Side-chain changes in a minibinder against a Dendrobium catenatum protein

The surface this binder covered, on a putative mitochondrial protein from Dendrobium catenatum, was a largely hydrophobic stretch of helices and strands with polar groups and loops around it. The binder had 66 residues and three helices. The first lay across the site, while the second and third met separate helical patches. All structures and binding effects here were computed and would still need testing in the lab.

Target sequence: MSTCKPLATPLPAKYPTDPYLQTPFAQPDLFLQLVGSLQFLTCTRPDIAFAVNKLCQHMHNPLLLHFQLLKRVLRYLKGTLEHGLFLPKTNLHLTAYSDFDWAGDQLDRKSTTGYCLFLGSALLTWSVKKQTTVARSTTEAEYRSMAAAATDIIWTRHLCEDFLISLPPTELFCDNVSAMSIACNPIFHARTKHIEIDHHFIRDSIQAKHISVQHISTLDQPTDIFTKSLSSNRLATLRDKLMVLPTISLRDGDRATTSTTKQLTISSASTSRSKLQTAPAPLLL

Starting binder: MRFITRDRILRVLKKLRFALIIKQHLESNPDEDDEERDERWRRLRKIFRELEKDPDFKFLRRRFRL

Predicted structure:
């Protein structure tokens, strides 16, 4: 109980610099198993998606540092055991956000991109992905994230059409002005040839009136939760916006770290707030 | 034992979240056109039946206690 305190954030602002932490972790199979379980949890806990994505990058050769980071995620989960993804009653206004962050793993210098879709006030889908190649610019990285978001927008719009629901052009918010300029340009230039396929796709989607690219300030960008470490106040604000909220049901408050394997399994037993009548019921996701 | 990839999980859960959001919307906003209302409800029931039969959803239901 008193030996393991909950933490307010799943990742630290600054990584520890102790050289001993660069030692290989002695139980790599345990690390692999725990991270694999955390990956399943990200399907209902978008607030840990960025942290778990970083751990996944070290599954084949974890260091003590990486296990220390994994333990921090578990301490964060201890403080948020009753949280789940709530799907509020909402109108059907489809919006999307995309972003990236250069502050990922400095060793390989690959970008982390993120996007999310909201159907009204309900979070429909999200993505956190480390790019497989080094982007040459912040504009290139943002543009690739926009293209991924646009793919999910098109899929969602088609599903809405199947339900006889007509949507206005979907707003795709981006905080990179240069990426927006390239996305809106009707003429493909040779200097953008390395993103040519994504450029044609996005341009065609704009011309077809499926998406409308809009600027958002970096401070207002909800995808920060998917691309970077956050302060406790900003994490809590964005977690609430994603509708990751405490449930009404009460449980014993102390869940020591030695029960972390039970937590990961029991997270699948967390009760959803929404109840289904007779159909199969995903409740709280 | 059945293997399930993260991509298959995400696809099933995305479809499920969509269906639930639509269900709540339809419950809150009665249609003036009975034919469109009935068609939307029929399509919604079809999605839930497809999910119920989906092996990946069955696996997730046991793990997430859905």
């Amino acid at each position: 109980m008193s030996t393991c305190k909950p933490l307010a954030t799943p990742l630290p602002a600054k990584y520890p610099t102790d050289p001993y932490l660069q030692t290989p972790f002695a139980q790599p199979d345990l690390f692999l198993q725990l991270v694999g379980s955390l990956q399943f949890l990200t399907c209902t806990r978008p607030d840990i998606a960025f942290a778990v994505n970083k751990l996944c990058q070290h599954m084949h050769n974890p260091l003590l540092l990486h296990f220390q980071l994994l333990k921090r995620v578990l301490r964060y989960l201890k403080g948020t055991l009753e949280h789940g993804l709530f799907l509020p009653k909402t109108n059907l206004h489809l919006t999307a956000y995309s972003d990236f962050d250069w502050a990922g793993d400095q060793l390989d210098r690959k970008s982390t991109t993120g996007y999310c879709l909201f159907l009204g006030s309900a979070l429909l889908t999200w993505s956190v992905k480390k790019q497989t190649t080094v982007a040459r610019s912040t504009t290139e990285a943002e543009y690739r994230s926009m293209a991924a978001a646009a793919t999910d927008i098109i899929w969602t719009r088609h599903l809405c059409e199947d339900f006889l629901i007509s949507l206005p052009p979907t707003e795709l918010f981006c905080d990179n002005v240069s990426a927006m300029s390239i996305a809106c340009n009707p003429i493909f230039h040779a200097r953008t040839k390395h993103i040519e396929i994504d450029h044609h796709f996005i341009r065609d989607s704009i011309q077809a009136k499926h998406i409308s690219v809009q600027h958002i300030s970096t401070l207002d960008q909800p995808t920060d939760i998917f691309t970077k470490s956050l302060s406790s106040n900003r994490l809590a604000t964005l977690r609430d916006k994603l509708m990751v909220l405490p449930t009404i049901s009460l449980r014993d408050g102390d869940r020591a770290t030695t029960s972390t394997t039970k937590q990961l399994t029991i997270s699948s037993a967390s009760t959803s707030r929404s109840k289904l009548q007779t159909a199969p019921a995903p409740l709280l996701l | 034992m059945r293997f399930i990839t993260r991509d298959r999980i995400l696809r099933v859960l995305k479809k499920l979240r969509f269906a639930l959001i639509i269900k709540q919307h339809l419950e809150s906003n009665p249609d003036e056109d009975d034919e469109e209302r009935d068609e939307r409800w029929r399509r919604l029931r079809k999605i839930f039946r497809e999910l119920e039969k989906d092996p990946d959803f069955k696996f997730l239901r046991r793990r997430f206690r859905l």

Each variant was compared with the parent sequence, meaning the best design up to that point. Changes always refer to the binder, and the residues they touched belong to the target.

The first variant was I21T/E27K, both in helix 1. I21 had rested against target L119 and A122, while E27 had no lasting contact. It scored level with the parent sequence, which was kept. T21 reached the same two residues, probably helped by threonine's methyl group, and K27 stayed out of the interface.

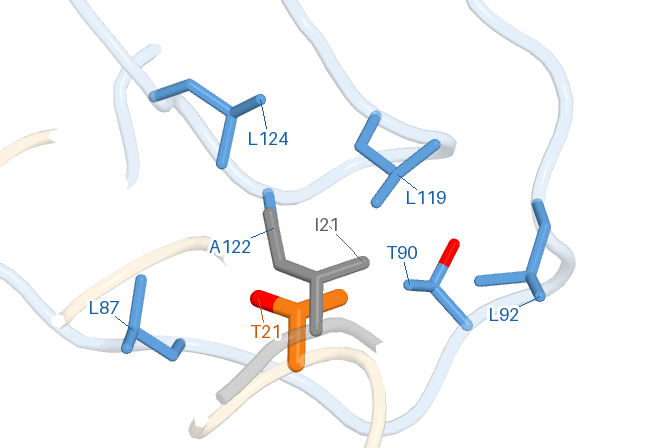
I21T near target L119 and A122, with the old side chain gray, the new one orange and target residues blue. In every panel, a dashed line is a polar contact in that particular model; the description keeps to bonds found in a majority of the models.

I4L/L10E/R63G changed the uninvolved I4 in the opening loop, L10 in helix 1 beside target C43, and R63 in helix 3 beside target F40. The score was about the same, so nothing was carried forward. The binder shifted and E10 hydrogen-bonded to target T125, while L4 and G63 made no regular contact and binder R6 lost its bond to target T42. Gains and losses may have cancelled.

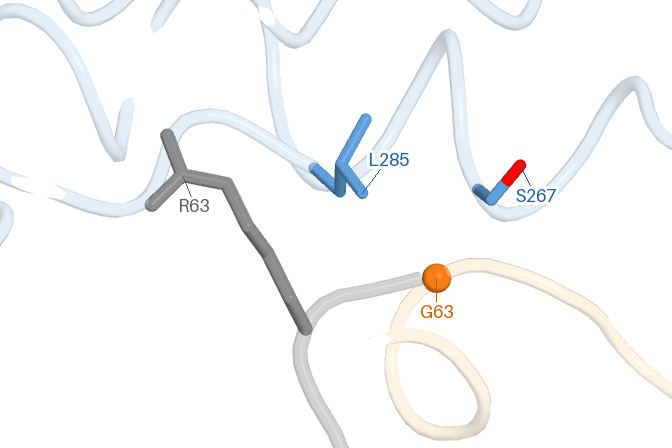
R63G with target S267 and L285, the old binder overlaid on the new pose.

In L16Y/F64L, L16 of helix 1 had only grazed target L285, and F64 of helix 3 had lain against target F40 and T44. This variant scored above the parent sequence and replaced it. In an adjusted pose, Y16 met target L264, L64 kept both of the phenylalanine's partners, and binder K14 gained a hydrogen bond to target T156. The larger side chain at 16 or the smaller one at 64 may have improved the fit, but neither was tested alone.

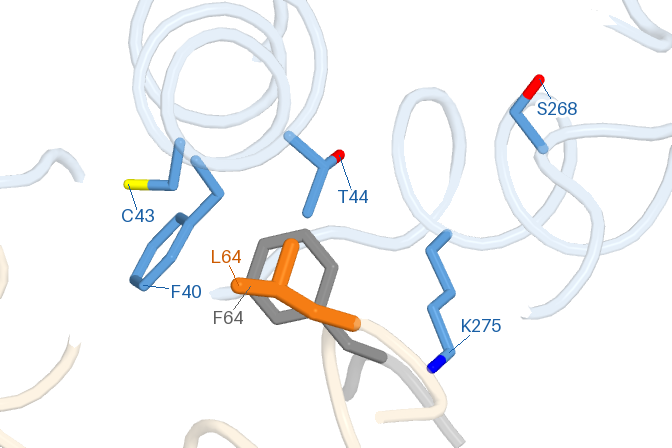
F64L beside target F40, C43 and T44.

Next came L20T/R65Q. L20 in helix 1 had touched target L87 and L264, and R65 in the final loop had touched target T271, close to the like-charged K275. The score hardly moved, and the parent sequence stayed. With the binder repositioned, T20 kept only L87 and Q65 brushed target A279 and P280. Any relief from charge repulsion may have been offset by lost packing.

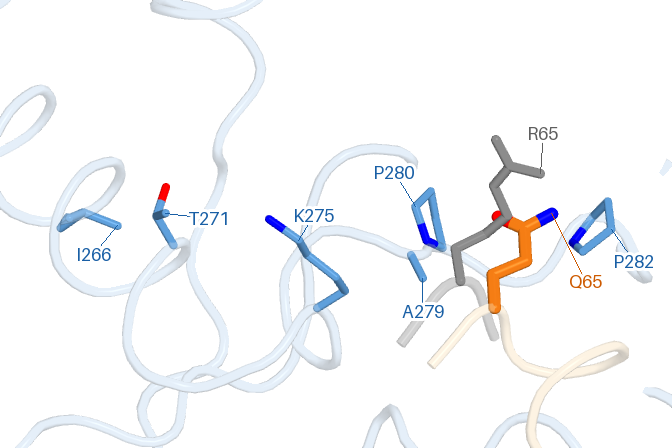
R65Q among target T271, K275, A279 and P280.

R6K/K14S/F18H fell entirely within helix 1. R6 had hydrogen-bonded to target Q39 and T42. K14 had lain along target L124, T125 and W155, with a salt bridge to D152 and a hydrogen bond to T156. F18 had sat among target L119, L159, C160 and F163. The variant scored far below the parent sequence and was dropped. No reliable pose emerged, so its contacts could not be read. Polar histidine in a greasy pocket and a very short serine at 14 were both plausible causes, though the three changes could not be separated.

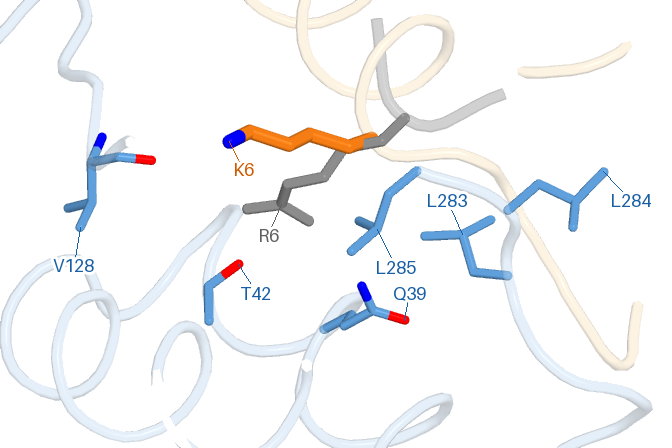
R6K near target Q39 and T42, with the variant overlaid on the earlier pose.

In R40K/F59M/R65I, R40 of helix 2 had leaned on target F163 and L164 and hydrogen-bonded to their backbone. F59 of helix 3 had touched target F40, and R65 target T271. This one tied with the parent sequence and was not kept. K40 retained the packing without the hydrogen bonds, M59 still reached F40, and I65 left the interface. Those backbone bonds therefore seemed dispensable here.

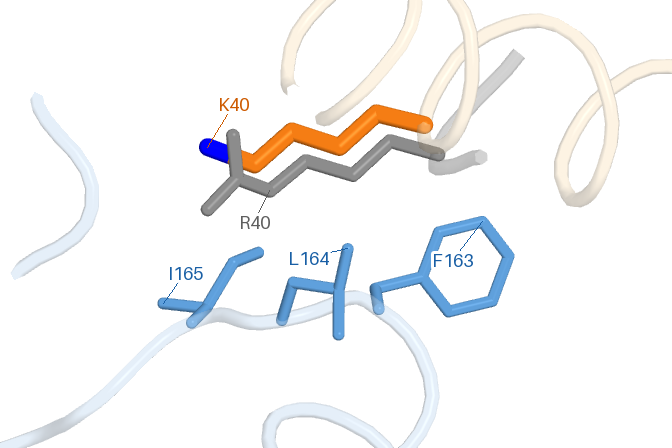
R40K beside target F163, L164 and I165.

R17A/R40H changed R40 again, along with R17 in helix 1, which had stretched across target L87, L124, W126 and L264 and bonded to the L124 backbone. It scored below the parent sequence and was discarded. A17 reached only L87, and H40 kept one backbone bond to F163 but lost its packing. The binder moved, gaining backbone bonds near its tail while its L64 left target F40. Reduced hydrophobic coverage at 17, 40 or both was the likely cost.

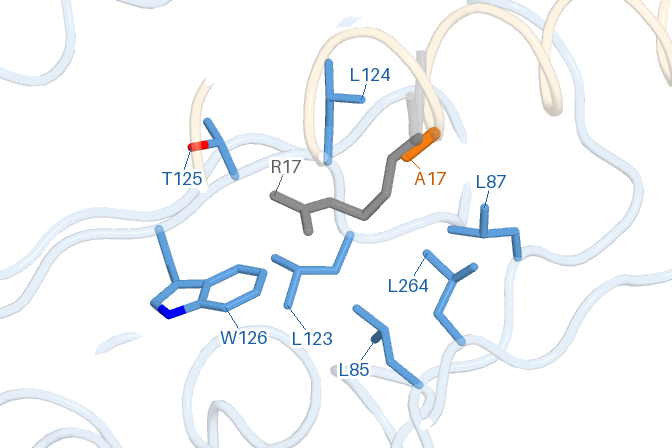
R17A with target L87, L124, W126 and L264.

I4G/R6H/K14L replaced I4, which had skimmed target L283 and L284, R6 with its two hydrogen bonds, and K14 with its packing and its bridge to target D152. The score was essentially unchanged, as was the parent sequence. G4 lost contact and H6 only brushed target T42, but L14 still covered target L124, T125 and W155. In the shifted pose, binder R11 took over the bridge to D152. A long nonpolar side chain apparently sufficed at 14, at least with a neighbor supplying the charge.

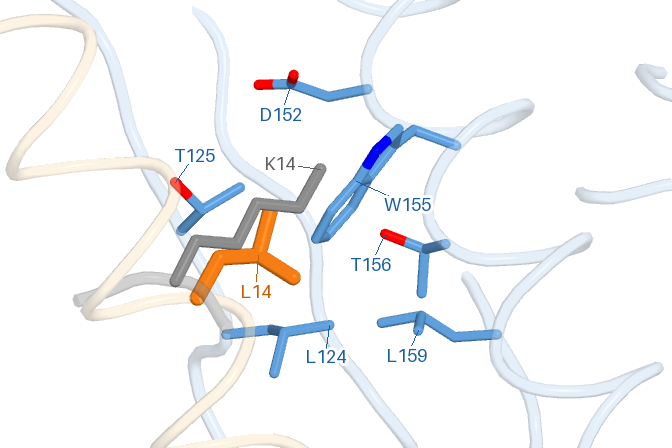
K14L among target L124, T125, D152 and W155.

For F3L/R43K, F3 in the opening loop had touched target L284, and R43 in helix 2 target F163. The variant scored on a par with the parent sequence and was set aside. L3 made only glancing contact with L284, while K43 lay against target D162 and F163. Lysine's carbon chain probably served as arginine's had.

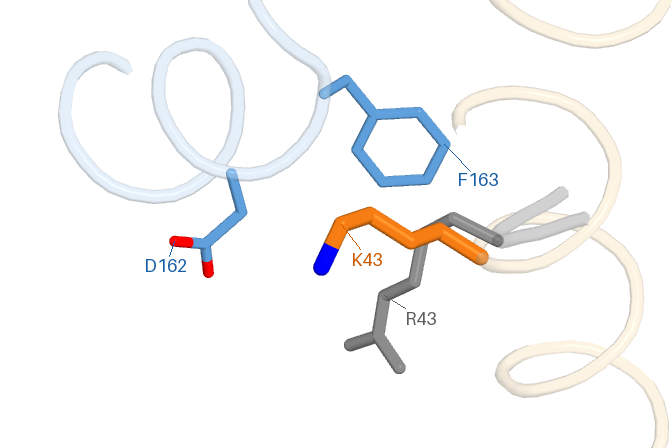
R43K next to target D162 and F163.

I47V/F59H altered I47 in helix 2, against target F163, and F59, against target F40. No clear difference in score followed, and the parent sequence remained. V47 still reached F163, although binder I22 no longer did, and H59 lost touch with the target. Position 59 seemed to contribute little.

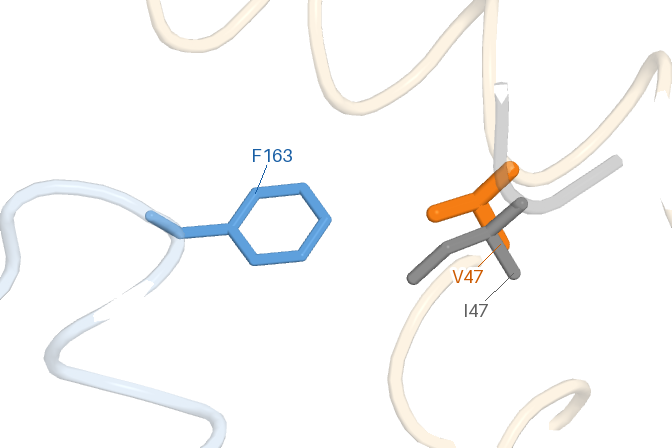
I47V against target F163.

R43L/R63Q removed two arginines, R43 from beside target F163 and R63 from beside target F40 and A279. It scored even with the parent sequence and was not adopted. L43 kept F163 and Q63 kept F40, while binder R6 lost its bond to target T42. Neither position appeared to need a positive charge.

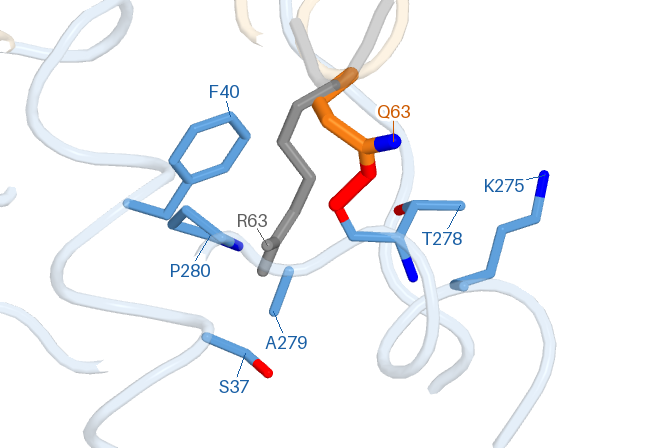
R63Q near target S37, F40 and A279.

I4V/R17F/R63V changed the marginal I4, R17 on the target's L87, L124 and W126 patch, and R63 at target F40. The score matched that of the parent sequence, which stayed in place. F17 covered that patch plus target L85, without arginine's backbone bond. V4 made a backbone bond with target L284, and V63 touched target F40 and P280 and bonded to K275. Set beside the alanine variant, this suggested that bulk mattered more than charge at 17.

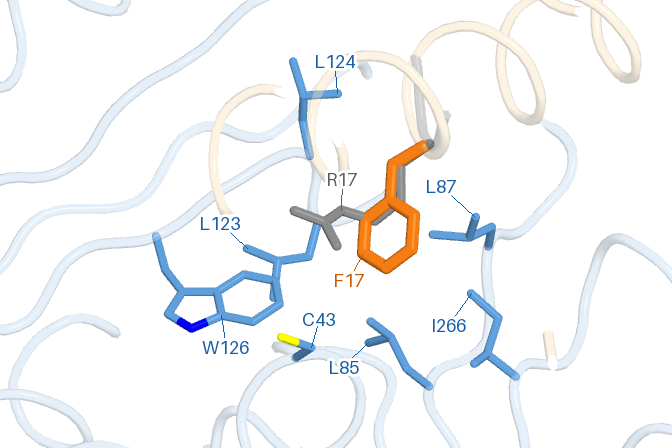
R17F among target L85, L87, L124 and W126.

I9R/L10K/L20R put three positive charges on helix 1. I9 had touched target F40 and L283, L10 had no regular partner in this parent sequence, and L20 had touched target L87 and L264. Scoring above the parent sequence, the variant took its place. The binder resettled with R9 along target F40 and C43. K10 hydrogen-bonded to target Y115 and formed a salt bridge with D152, while R20 kept L87 and bridged to target D252. Pairing with these acids while retaining nonpolar contact probably helped, consistent with the lack of gain from the earlier variants carrying E10 or T20. No single change could be credited.

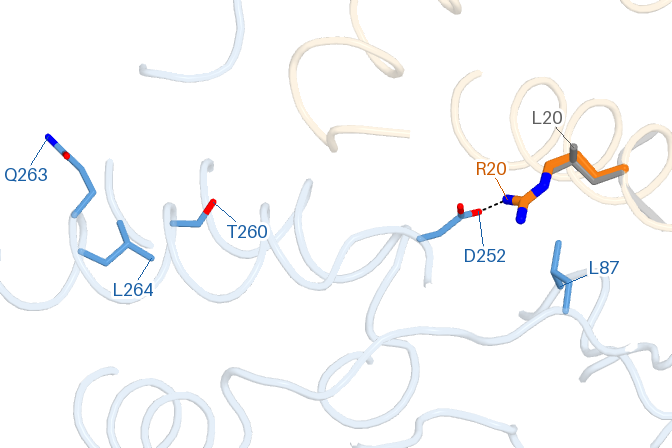
L20R with target L87 and D252.

In E36K/I47L/R63K, E36 of helix 2 had touched target L164, I47 target F163, and R63 target F40, with a hydrogen bond to S37. It scored much like the parent sequence and went no further. The pose moved, yet all three replacements kept their hydrophobic partners, though the S37 bond was gone. The tolerated charge reversal suggested that position 36 worked mainly through its carbon atoms.

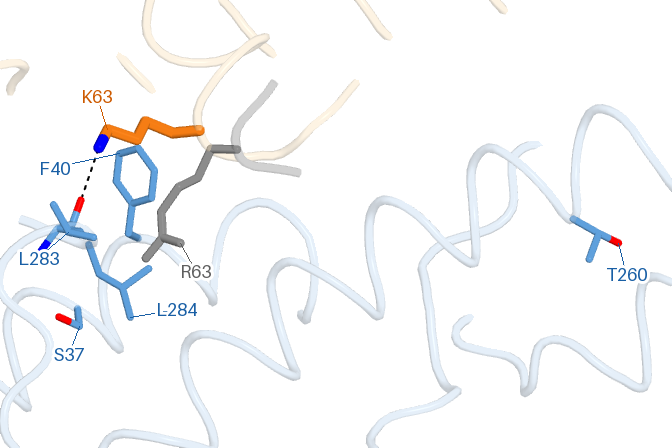
R63K near target S37 and F40.

K14Y/L64Y introduced two tyrosines. K14 had touched target L124 and T125 and bonded to D152 and T156, and L64 had nestled against target F40, C43 and T44. The result scored below the parent sequence, which was retained. In a displaced pose, Y14 lost the salt bridge but kept the other partners and added target W155. Y64 kept its packing and bonded to the target F40 backbone. The contacts alone did not explain the drop. Bulky rings may have fitted awkwardly, in line with the earlier gain when F64 became leucine, but either position could have been responsible.

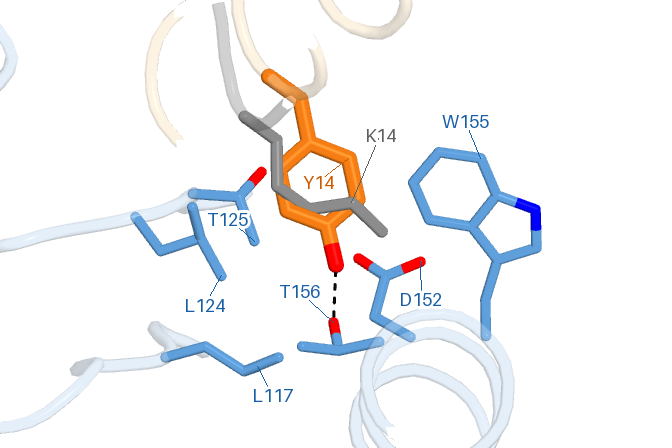
K14Y among target L124, T125, D152, W155 and T156.

Q24R/D38R/F59Y changed Q24 in helix 1, which had bonded to the backbone of target L87 and P88, the uninvolved D38 in helix 2, and F59 at target F40. Its score was comparable to the parent sequence's, and it was not kept. R24 held the L87 bond and leaned on P88, R38 made no lasting contact, and Y59 stayed at F40. The interface was apparently little altered.

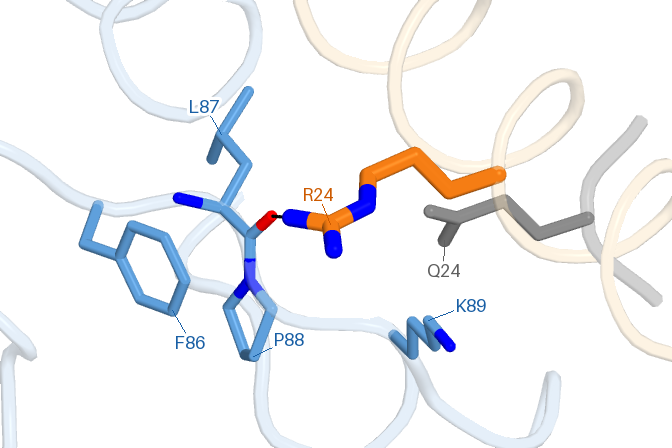
Q24R beside target L87 and P88.

The best design overall was the starting binder with I9R/L10K/L16Y/L20R/F64L. It scored above the start, and its interface was predicted with confidence.

Final binder: MRFITRDRRKRVLKKYRFARIIKQHLESNPDEDDEERDERWRRLRKIFRELEKDPDFKFLRRRLRL

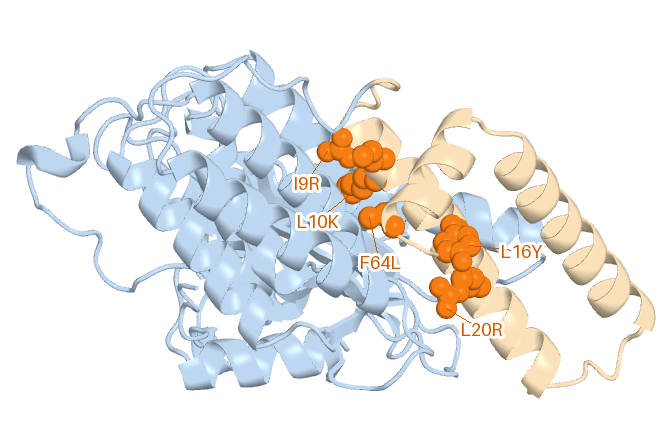
The final complex, with the target pale blue, the binder pale orange and side chains that differ from the start as orange spheres.

The predictions favored a binder whose first helix covered the target's hydrophobic center. That meant a large side chain at 17, arginine or phenylalanine, over target L87, L124 and W126, and F18 in the pocket by target L119, L159 and F163, although 18 was never varied alone. Position 14 suited a long, nonaromatic side chain such as lysine or leucine. The long basic residues at 9, 10 and 20 were favored as a set, with K10 and R20 reaching target D152 and D252. Leucine was the preferred residue at 64, against target F40, C43 and T44, though it arrived together with Y16, which had no steady partner in the final model.

Helix 2 supplied nonpolar contact with target F163 and L164 and accepted several side chains at 36, 43 and 47, while 59 and 63 in helix 3 were similarly permissive. The predictions argued against the combinations that put serine at 14 with histidine at 18, alanine at 17 with histidine at 40, or tyrosine at both 14 and 64.